# Walking a minibinder across the surface of NapF

## The starting design and how it sits

The target was the ferredoxin-type protein NapF from *Oceanithermus*, possibly only one domain of it. Proteins of this family typically use cysteines to hold iron-sulfur clusters.

Target sequence: MKRRALLTRLAPKSGRRVLPPYTGAGTDFSPCLSCHGPCVTACEEETGVLARDAQGRPFLDFLRAGCTFCRACLDACPEGVLAEPGRSPLAEVWIETGACLAHQGVVCVACKQACPENAVIFEGMMRPRINEACTGCGLCVPACPVEAVAWSG

The binder was an 84-residue minibinder built mainly from helices.

Starting binder sequence: QLIKILIKILIKFLIKVLINFIEFQIEMKELKEIKKKKNLSKEEKEFIKKQAKSYILQFKVNFRIEYDKFKRKIKKEIRKFKKQ

Structure prediction before any mutation:
């Protein structure tokens, strides 16, 4: 499987690129252009949520994984681009109600079960919504059987 | 020993696959019992089909997630062993 080429040519992400958890507003990614990407290699051994763009800049891709805040990418970065303090929320995450099975009346709790922060609440017993406890980790995105969970950095 | 560690990871994965399959079978059996009732409206029959499709999709997603975790754990342990 041509994993890197496939990742860079897949359907566009929902919204803006999601930066890694150990970055800030002024983070300079220029050293990543010449870096071999040990942050991604380290993340692949944990969740695999971290990917690199064509310029070597790391970003979170929630299509198949979410972030557990494990620090593996931070510990692996040789350039100091990734650094403490971390940040939260990593992304805005929301449920597209038109696609959501639960909003259509089907029993589904996949996103709630995937959320470690209990940020998914059910309004009226059948309508999940993501509240302010969300860390933007993206774990609920790949758990949704109909891709109803969208996100943006 | 590497082999013993890999066997433990495989067994844990197979247990999770079995649990996922059992839960799926229970869900589908419940829908089959509901479907056997006479007097179901057209709307009720359509809901049952939609719920069944949802359980199938949930089973597939859960399997993919656990399989990806399993592959990553195996790769991690092999790499650790090669470095020792």
């Amino acid at each position: 499987m041509k994993r890197r080429a496939l990742l860079t040519r897949l359907a566009p992400k929902s919204g803006r690129r999601v930066l890694p958890p150990y970055t800030g507003a002024g983070t300079d990614f220029s050293p990543c252009l010449s870096c071999h990407g040990p942050c991604v290699t380290a993340c692949e051994e944990e969740t695999g949520v971290l990917a690199r763009d064509a310029q070597g800049r790391p970003f979170l891709d929630f299509l198949r994984a979410g972030c557990t805040f494990c620090r593996a990418c931070l510990d692996a970065c040789p350039e100091g681009v990734l650094a403490e303090p971390g940040r939260s929320p990593l992304a805005e995450v929301w449920i597209e109600t038109g696609a959501c099975l639960a909003h259509q009346g089907v029993v589904c709790v996949a996103c709630k079960q995937a959320c470690p922060e209990n940020a998914v609440i059910f309004e009226g017993m059948m309508r999940p919504r993501i509240n302010e406890a969300c860390t933007g980790c993206g774990l609920c995105v790949p758990a949704c059987p109909v891709e109803a969970v969208a996100w943006s950095g | 020993q590497l082999i013993k560690i890999l066997i433990k990871i495989l067994i844990k994965f197979l247990i999770k696959v079995l649990i996922n399959f059992i839960e799926f079978q229970i869900e589908m059996k419940e829908l089959k019992e509901i479907k056997k009732k006479k007097n179901l409206s057209k709307e009720e029959k359509e809901f049952i089909k939609k719920q069944a499709k949802s359980y199938i999709l949930q089973f597939k997603v859960n399997f993919r997630i656990e399989y990806d975790k399993f592959k990553r754990k195996i790769k991690k342990e092999i790499r650790k062993f090669k470095k020792q």

The second helix made the contacts. Near its beginning, Phe47 and Lys50 packed on the target's Val106, Lys50 also hydrogen-bonded to Gln104, and the side chain of Gln51 hydrogen-bonded to the backbone of Val107. In the middle, Leu57 and Gln58 rested on Pro145, while Val61 and Ile65 sat against Ala143. The binder's Arg64 hydrogen-bonded to the backbone of Pro142, although it also lay close to the target's own Arg64, a like charge. Toward the end, Arg72 hydrogen-bonded to the backbone of Glu44 and Thr47, and Lys76 and Arg79 formed salt bridges with Glu46 and Glu45.

The site therefore had a nonpolar middle and an acidic end. Structures and binding effects alike came from a structure prediction model's assessment of the interface; nothing was measured.

Each variant below was built on the current lead, meaning the best design up to that point.

## L57V, Q58W and V61A

These three changes fell in the nonpolar middle of helix 2. Leu57 and Gln58 had packed on the target's Pro145, and Val61 on Ala143.

Our calculations indicated that the trio strongly disfavored complex formation with the target, so the starting design remained the current lead. The model no longer placed the binder reliably, which leaves no new contacts to read. Two side chains shrank while one grew much bulkier, and this may have spoiled the fit, but the three effects cannot be separated.

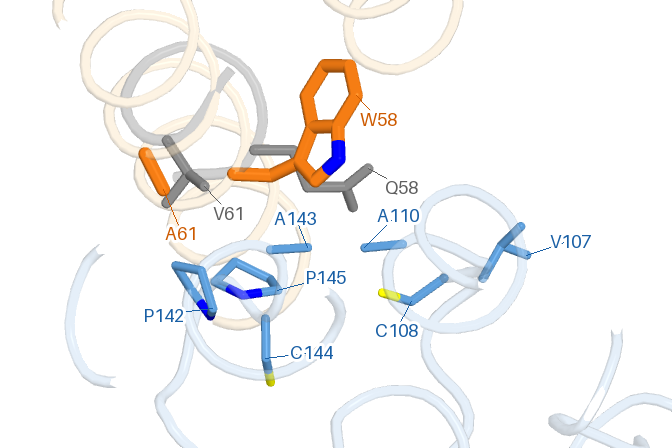
Close-up of Q58W and V61A, with the old side chains in gray, the new ones in orange and target residues such as Ala143 and Pro145 in blue. Throughout, dashed lines are the polar contacts of just the one model drawn; the discussion ignores those that don't recur across predictions.

## K50Y and L57F

Lys50 had hydrogen-bonded to the target's Gln104 and packed on it and Val106. Leu57 had packed on Pro145. Both changes introduced aromatic rings.

In comparison to the current lead, the binder carrying K50Y and L57F showed a large predicted loss of affinity, and it was set aside. Its position on the target was too uncertain to interpret. The larger rings may not have fitted where Lys and Leu had, though either change could be responsible.

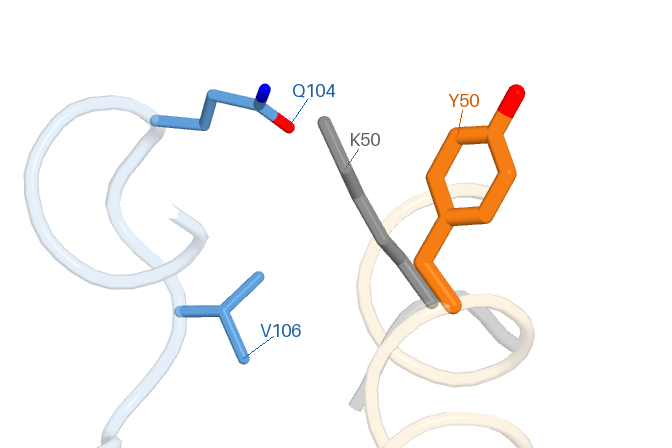
Close-up of K50Y, laid onto the earlier design's pose, with the target's Gln104 and Val106.

## I65V and D68N

Ile65 had packed on the target's Ala143. One turn further along, Asp68 had made only marginal contact with the target's Arg64.

Once I65V and D68N were made, the modelled interaction with the target was undermined, and the current lead stayed as it was. Val65 now only grazed Pro142, Asn68 had no steady contact, and the binder's Arg64 no longer packed on the target's Arg64. A smaller nonpolar side chain and the loss of a negative charge near an arginine are both plausible causes.

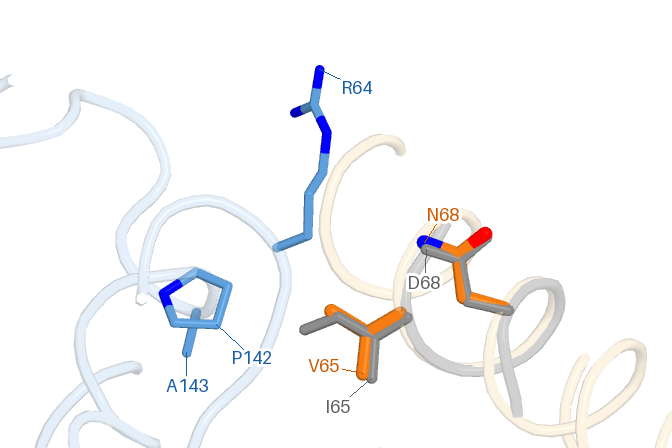
Close-up of I65V and D68N beside the target's Arg64, Pro142 and Ala143.

## F47L, V61I and K76R

Phe47 had packed on the target's Val106, Val61 on Ala143, and Lys76 on Glu45, with a salt bridge to Glu46. Each change kept the general character of the side chain.

If F47L, V61I and K76R were tested together, they would be expected to come out behind the current lead, which was retained. Yet the new residues made good contacts: Leu47 kept Val106, Ile61 added Pro145 to Ala143, and Arg76 kept its salt bridge while hydrogen-bonding to the backbone of Glu45. The losses were at neighbors, where Arg64 gave up its hydrogen bond to the backbone of Pro142 and Ile65 its packing on Ala143. Those losses may have outweighed the gains.

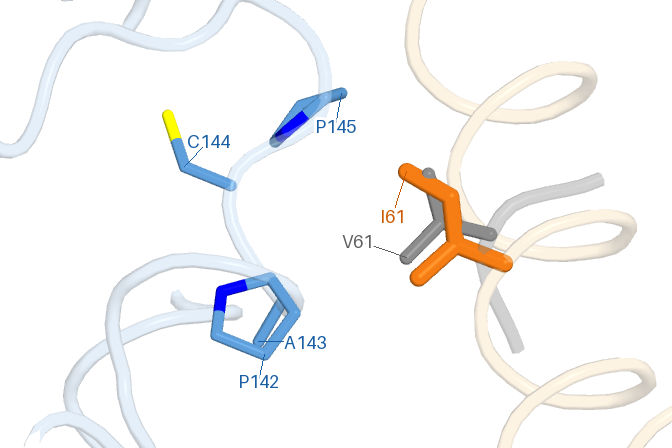
Close-up of V61I with the target's Pro142, Ala143, Cys144 and Pro145.

## K50Y and R72N

K50Y appeared again, this time with a change at Arg72, whose side chain had hydrogen-bonded to the backbone of the target's Glu44 and Thr47 and packed on both residues.

With K50Y and R72N in place, the binder was predicted to underperform the current lead by a wide margin, and the lead was unchanged. No dependable pose emerged. Asn is shorter than Arg and uncharged, so it was probably a poor substitute beside the target's glutamates, but K50Y may have contributed.

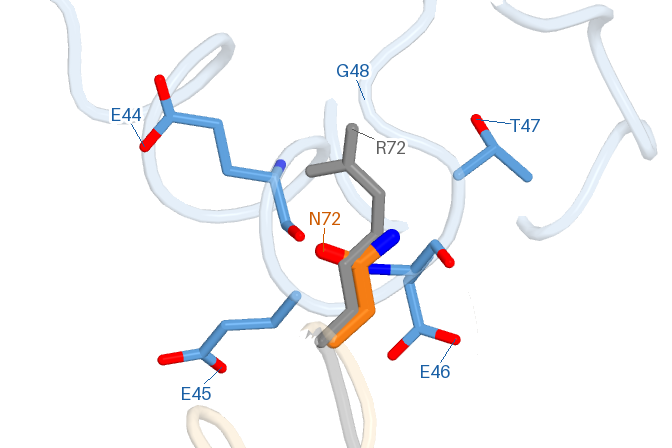
Close-up of R72N, laid onto the earlier design's pose, near the target's Glu44, Glu45, Glu46 and Thr47.

## R64K and R72Y

The binder's Arg64 had hydrogen-bonded to the backbone of Pro142 and packed on the target's Arg64. Arg72 had held the backbone of Glu44 and Thr47. R64K kept the positive charge; R72Y removed it.

Our calculations indicated that R64K and R72Y together greatly disfavored complex formation with the target, and the current lead stood. The placement was again unreliable. The loss of positive charge at position 72, next to acidic residues, is a likely factor.

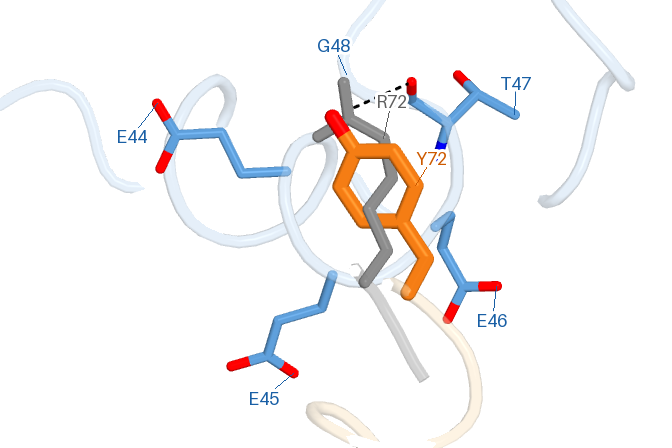
Close-up of R72Y near the target's Glu44, Glu45, Glu46, Thr47 and Gly48.

## R64D and R72D

The same two arginines were changed, now to aspartate, reversing the charge at both positions.

In comparison to the current lead, the binder with R64D and R72D showed a large modelled loss of affinity, so it was not carried forward. There was no trustworthy pose to examine. An aspartate at position 72 would probably be repelled by the target's nearby glutamates.

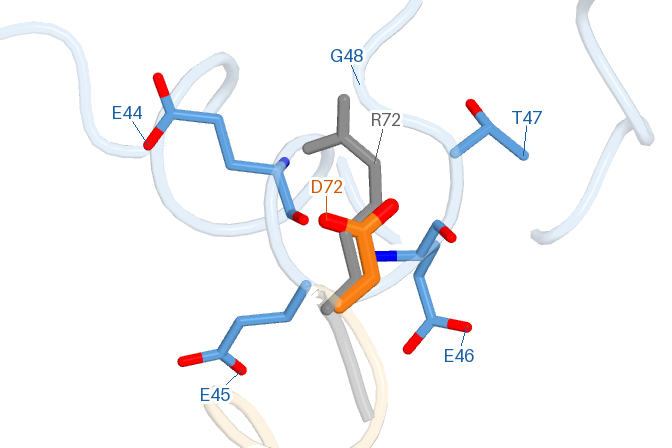
Close-up of R72D, laid onto the earlier design's pose, near the target's Glu44, Glu45, Glu46 and Thr47.

## K50W, V61A and R72Q

These changes touched all three parts of the site: Lys50 at Gln104 and Val106, Val61 at Ala143, and Arg72 at Glu44 and Thr47.

Once K50W, V61A and R72Q were made, the predicted interaction was severely undermined, and the current lead was kept. The model could not settle on a pose. Gln is polar like Arg but lacks its charge, which may matter near the glutamates; the other two changes could also have done harm.

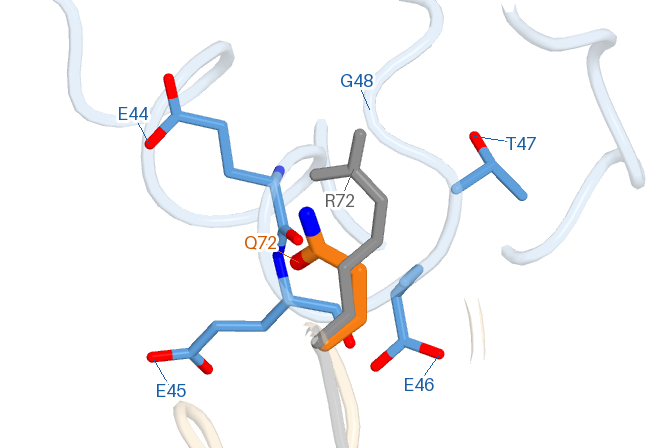
Close-up of R72Q, laid onto the earlier design's pose, near the target's Glu44, Glu45, Glu46 and Thr47.

## Y55N, Q58I and K82L

Gln58 had packed on the target's Pro145. Tyr55 and Lys82, also on helix 2, had no steady contact with the target.

If Y55N, Q58I and K82L were tested together, they would be expected to come out ahead of the current lead. This variant became the new lead. Ile58 packed on Cys108 as well as Pro145, while Asn55 and Leu82 still made no steady contact. A nonpolar side chain probably suits this patch better than Gln, although the three changes were never separated.

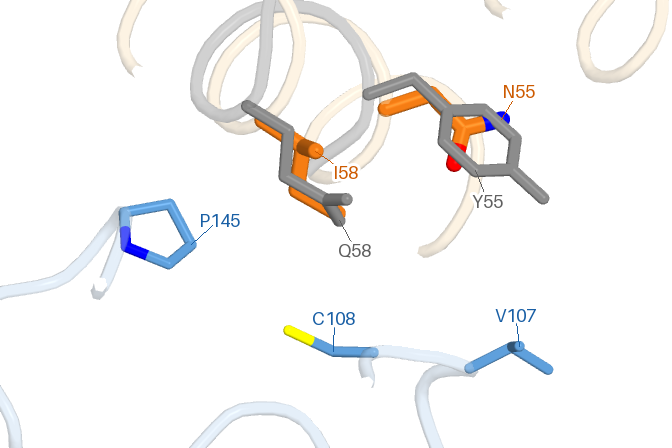
Close-up of Q58I and Y55N with the target's Val107, Cys108 and Pro145.

## R64I, R72Y and K76H

In the new lead, the binder's Arg64 still bonded to the backbone of Pro142, Arg72 to that of Glu44 and Thr47, and Lys76 formed its salt bridge with Glu46.

With R64I, R72Y and K76H in place, the binder was predicted to fall far short of the current lead, which did not change. No confident arrangement remained. The variant removed two positive charges and weakened a third, a plausible handicap against an acidic surface.

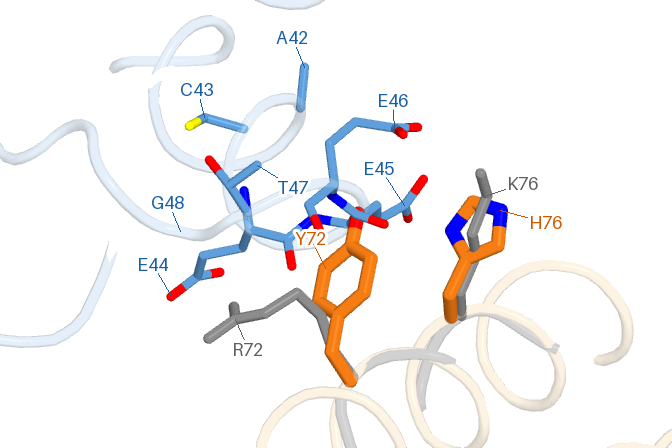
Close-up of R72Y and K76H, laid onto the earlier design's pose, near the target's Glu44, Glu45, Glu46 and Thr47.

## K12N and Q25L

Both positions lie on helix 1, and neither Lys12 nor Gln25 had steady contact with the target.

Our calculations indicated that K12N and Q25L were roughly neutral toward complex formation with the target, and the current lead was kept. The new residues made no steady contact either, although Ser54 on helix 2 now packed on the target's Leu101. Distance from the target probably explains the small effect.

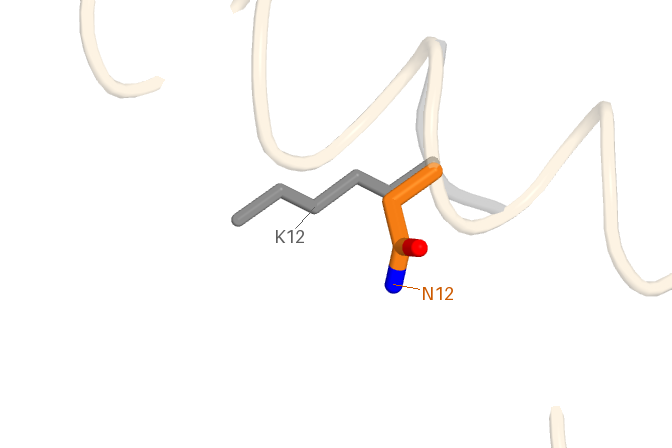
Close-up of K12N, with no target residue near enough to be drawn.

## I58M and V61T

Ile58 had packed on the target's Cys108 and Pro145, and Val61 on Ala143 and Pro145.

In comparison to the current lead, the binder carrying I58M and V61T showed a predicted loss of affinity, and the lead held its place. Met58 and Thr61 packed on exactly the same residues as before, so the contacts do not explain the result. Threonine's added polarity in a nonpolar patch is one possibility.

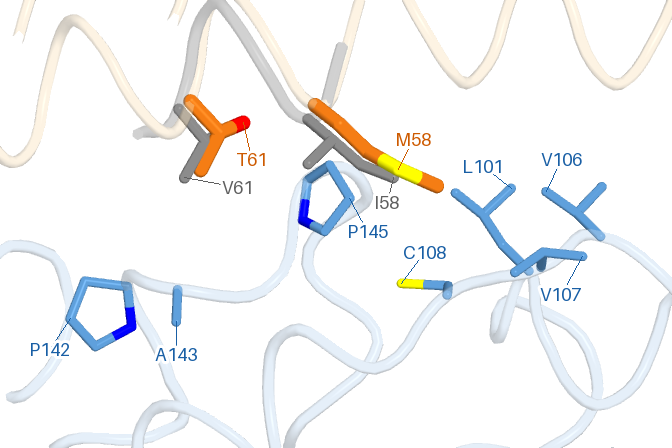
Close-up of I58M and V61T with target residues including Cys108, Ala143 and Pro145.

## K50L and I58E

Lys50 had hydrogen-bonded to the target's Gln104, and Ile58 had packed on Cys108 and Pro145. One change removed a charge; the other introduced one.

Once K50L and I58E were made, the modelled interaction with the target was badly undermined, and the current lead remained. The pose was lost. A charged glutamate is a likely misfit against a nonpolar patch, though K50L may have played a part.

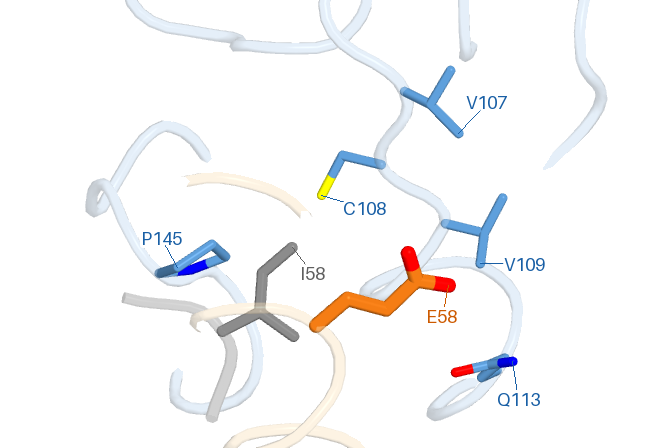
Close-up of I58E with target residues including Val107, Cys108 and Pro145.

## Q51I and R72V

The side chain of Gln51 had hydrogen-bonded to the backbone of Val107, and that of Arg72 to the backbone of Glu44 and Thr47.

If Q51I and R72V were tested together, they would be expected to come out far behind the current lead, which was retained. The binder had no reliable placement. Neither Ile nor Val has a side chain that can hydrogen-bond, so both of these links would have been lost.

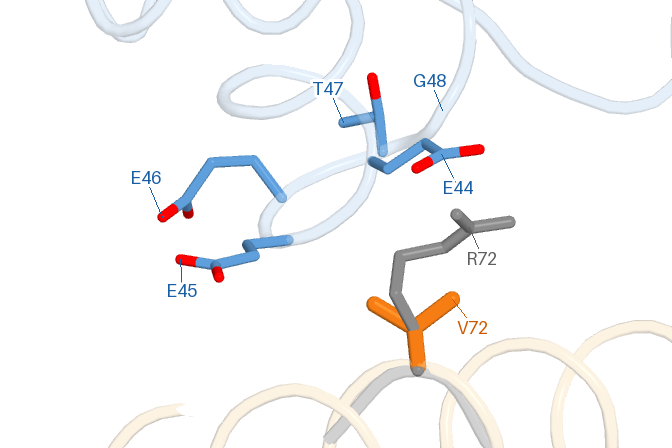
Close-up of R72V, laid onto the earlier design's pose, near the target's Glu44, Glu45, Glu46 and Thr47.

## F47M and K76Y

In the current lead, Phe47 only grazed the target's Gly105. Lys76 packed on Glu45 and formed a salt bridge with Glu46.

With F47M and K76Y in place, the binder was predicted to perform about as well as the current lead, which stayed in place. Met47 packed on Gly105 and Val106, and Tyr76 on Glu45. Against that, the salt bridge from position 76 was gone, as were Arg79's salt bridge with Glu45 and Ile65's packing on Ala143. Gains and losses may have roughly balanced.

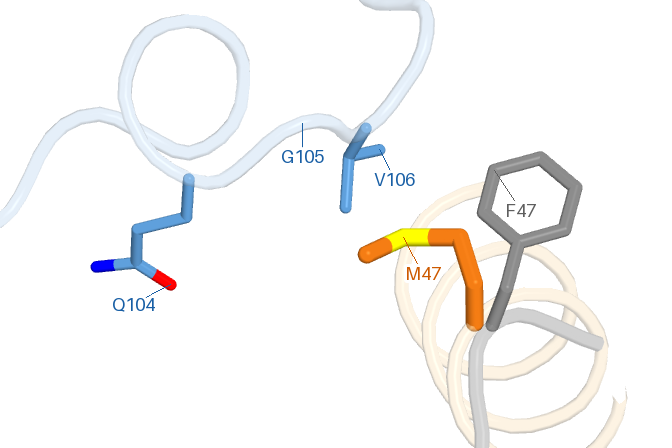
Close-up of F47M with the target's Gln104, Gly105 and Val106.

## Q51E and L57P

Gln51 had hydrogen-bonded to the backbone of Val107 and packed on that residue. Leu57 made slight contact with Pro145 and Val146.

Our calculations indicated that Q51E and L57P strongly disfavored complex formation with the target, and the current lead was unchanged. No usable pose was left. Proline tends to disrupt a helix when placed in its middle, which is a likely cause, but Q51E cannot be cleared.

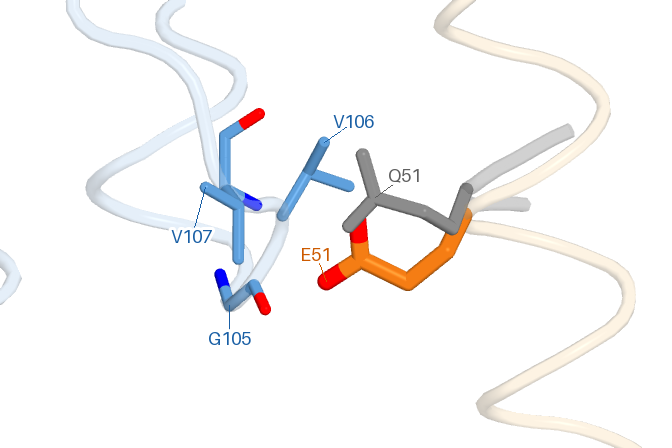
Close-up of Q51E, laid onto the earlier design's pose, with the target's Gly105, Val106 and Val107.

## I3Q and S54A

Ile3, on helix 1, had no steady contact with the target. Ser54, on helix 2, lightly touched Leu101 and Val106.

In comparison to the current lead, the binder carrying I3Q and S54A showed a predicted gain in affinity, and it took over as the lead. Gln3 remained out of contact and Ala54 made the same light touches. Lys50 even lost its hydrogen bond to Gln104 and its packing on Val106, so the contacts do not explain the gain.

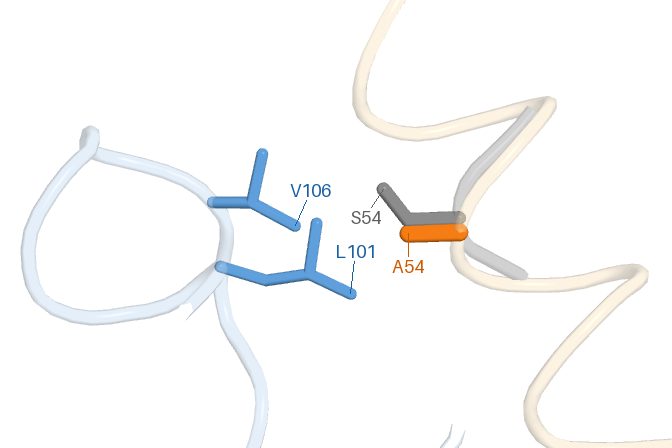
Close-up of S54A with the target's Leu101 and Val106.

## The final design

The last variant was the best overall and was predicted to bind better than the starting design. It carried I3Q, S54A, Y55N, Q58I and K82L.

Final binder sequence: QLQKILIKILIKFLIKVLINFIEFQIEMKELKEIKKKKNLSKEEKEFIKKQAKANILIFKVNFRIEYDKFKRKIKKEIRKFLKQ

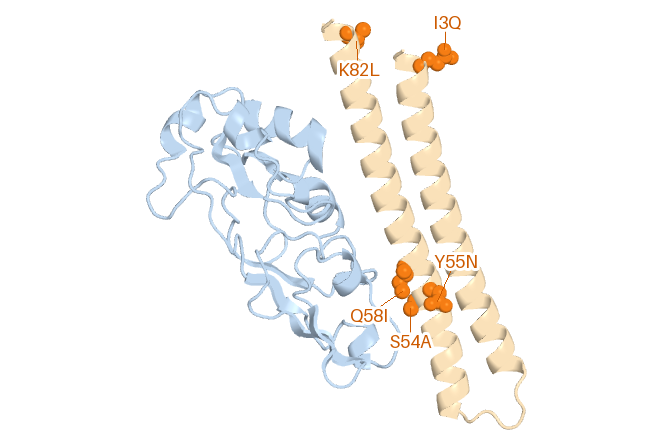
The whole final complex, with the target in pale blue, the binder in pale orange and the side chains that differ from the start as orange spheres.

## What this target wants from a binder

The predictions favor a helix that matches the two characters of the site. Along its middle, positions 58, 61 and 65 face Cys108, Pro145 and Ala143 and call for nonpolar side chains of the right size. At 58, Ile arrived with a gain, Met with a loss, and Trp and Glu with severe losses. At 61, Val outlasted Ala, Ile and Thr, and at 65 Ile outlasted Val. All of these came with companion changes, so the preferences are likely rather than proven.

At the acidic end, Arg72 is the most consistent lesson. Asn, Gln, Asp, Tyr and Val all accompanied severe predicted losses, so the predictions favor keeping a long, positively charged side chain that can reach the backbone of Glu44 and Thr47. Lys76 and Arg79 add salt bridges with Glu46 and Glu45, but position 76 seems more forgiving, since Tyr there, paired with F47M, cost little.

Gln51, bonded to the backbone of Val107, and Arg64, bonded to that of Pro142, are best kept, though neither was tested alone. Asp68 is worth keeping too, as it forms a salt bridge with the target's Arg64 in the final design. Lys50 is a puzzle: every replacement accompanied a severe loss, yet the final design does without its main contacts.

What to avoid, then, is negative charge facing the glutamates, charge against the nonpolar middle, and proline within the binding helix. Positions away from the target, such as 12 and 25, appear freer to vary.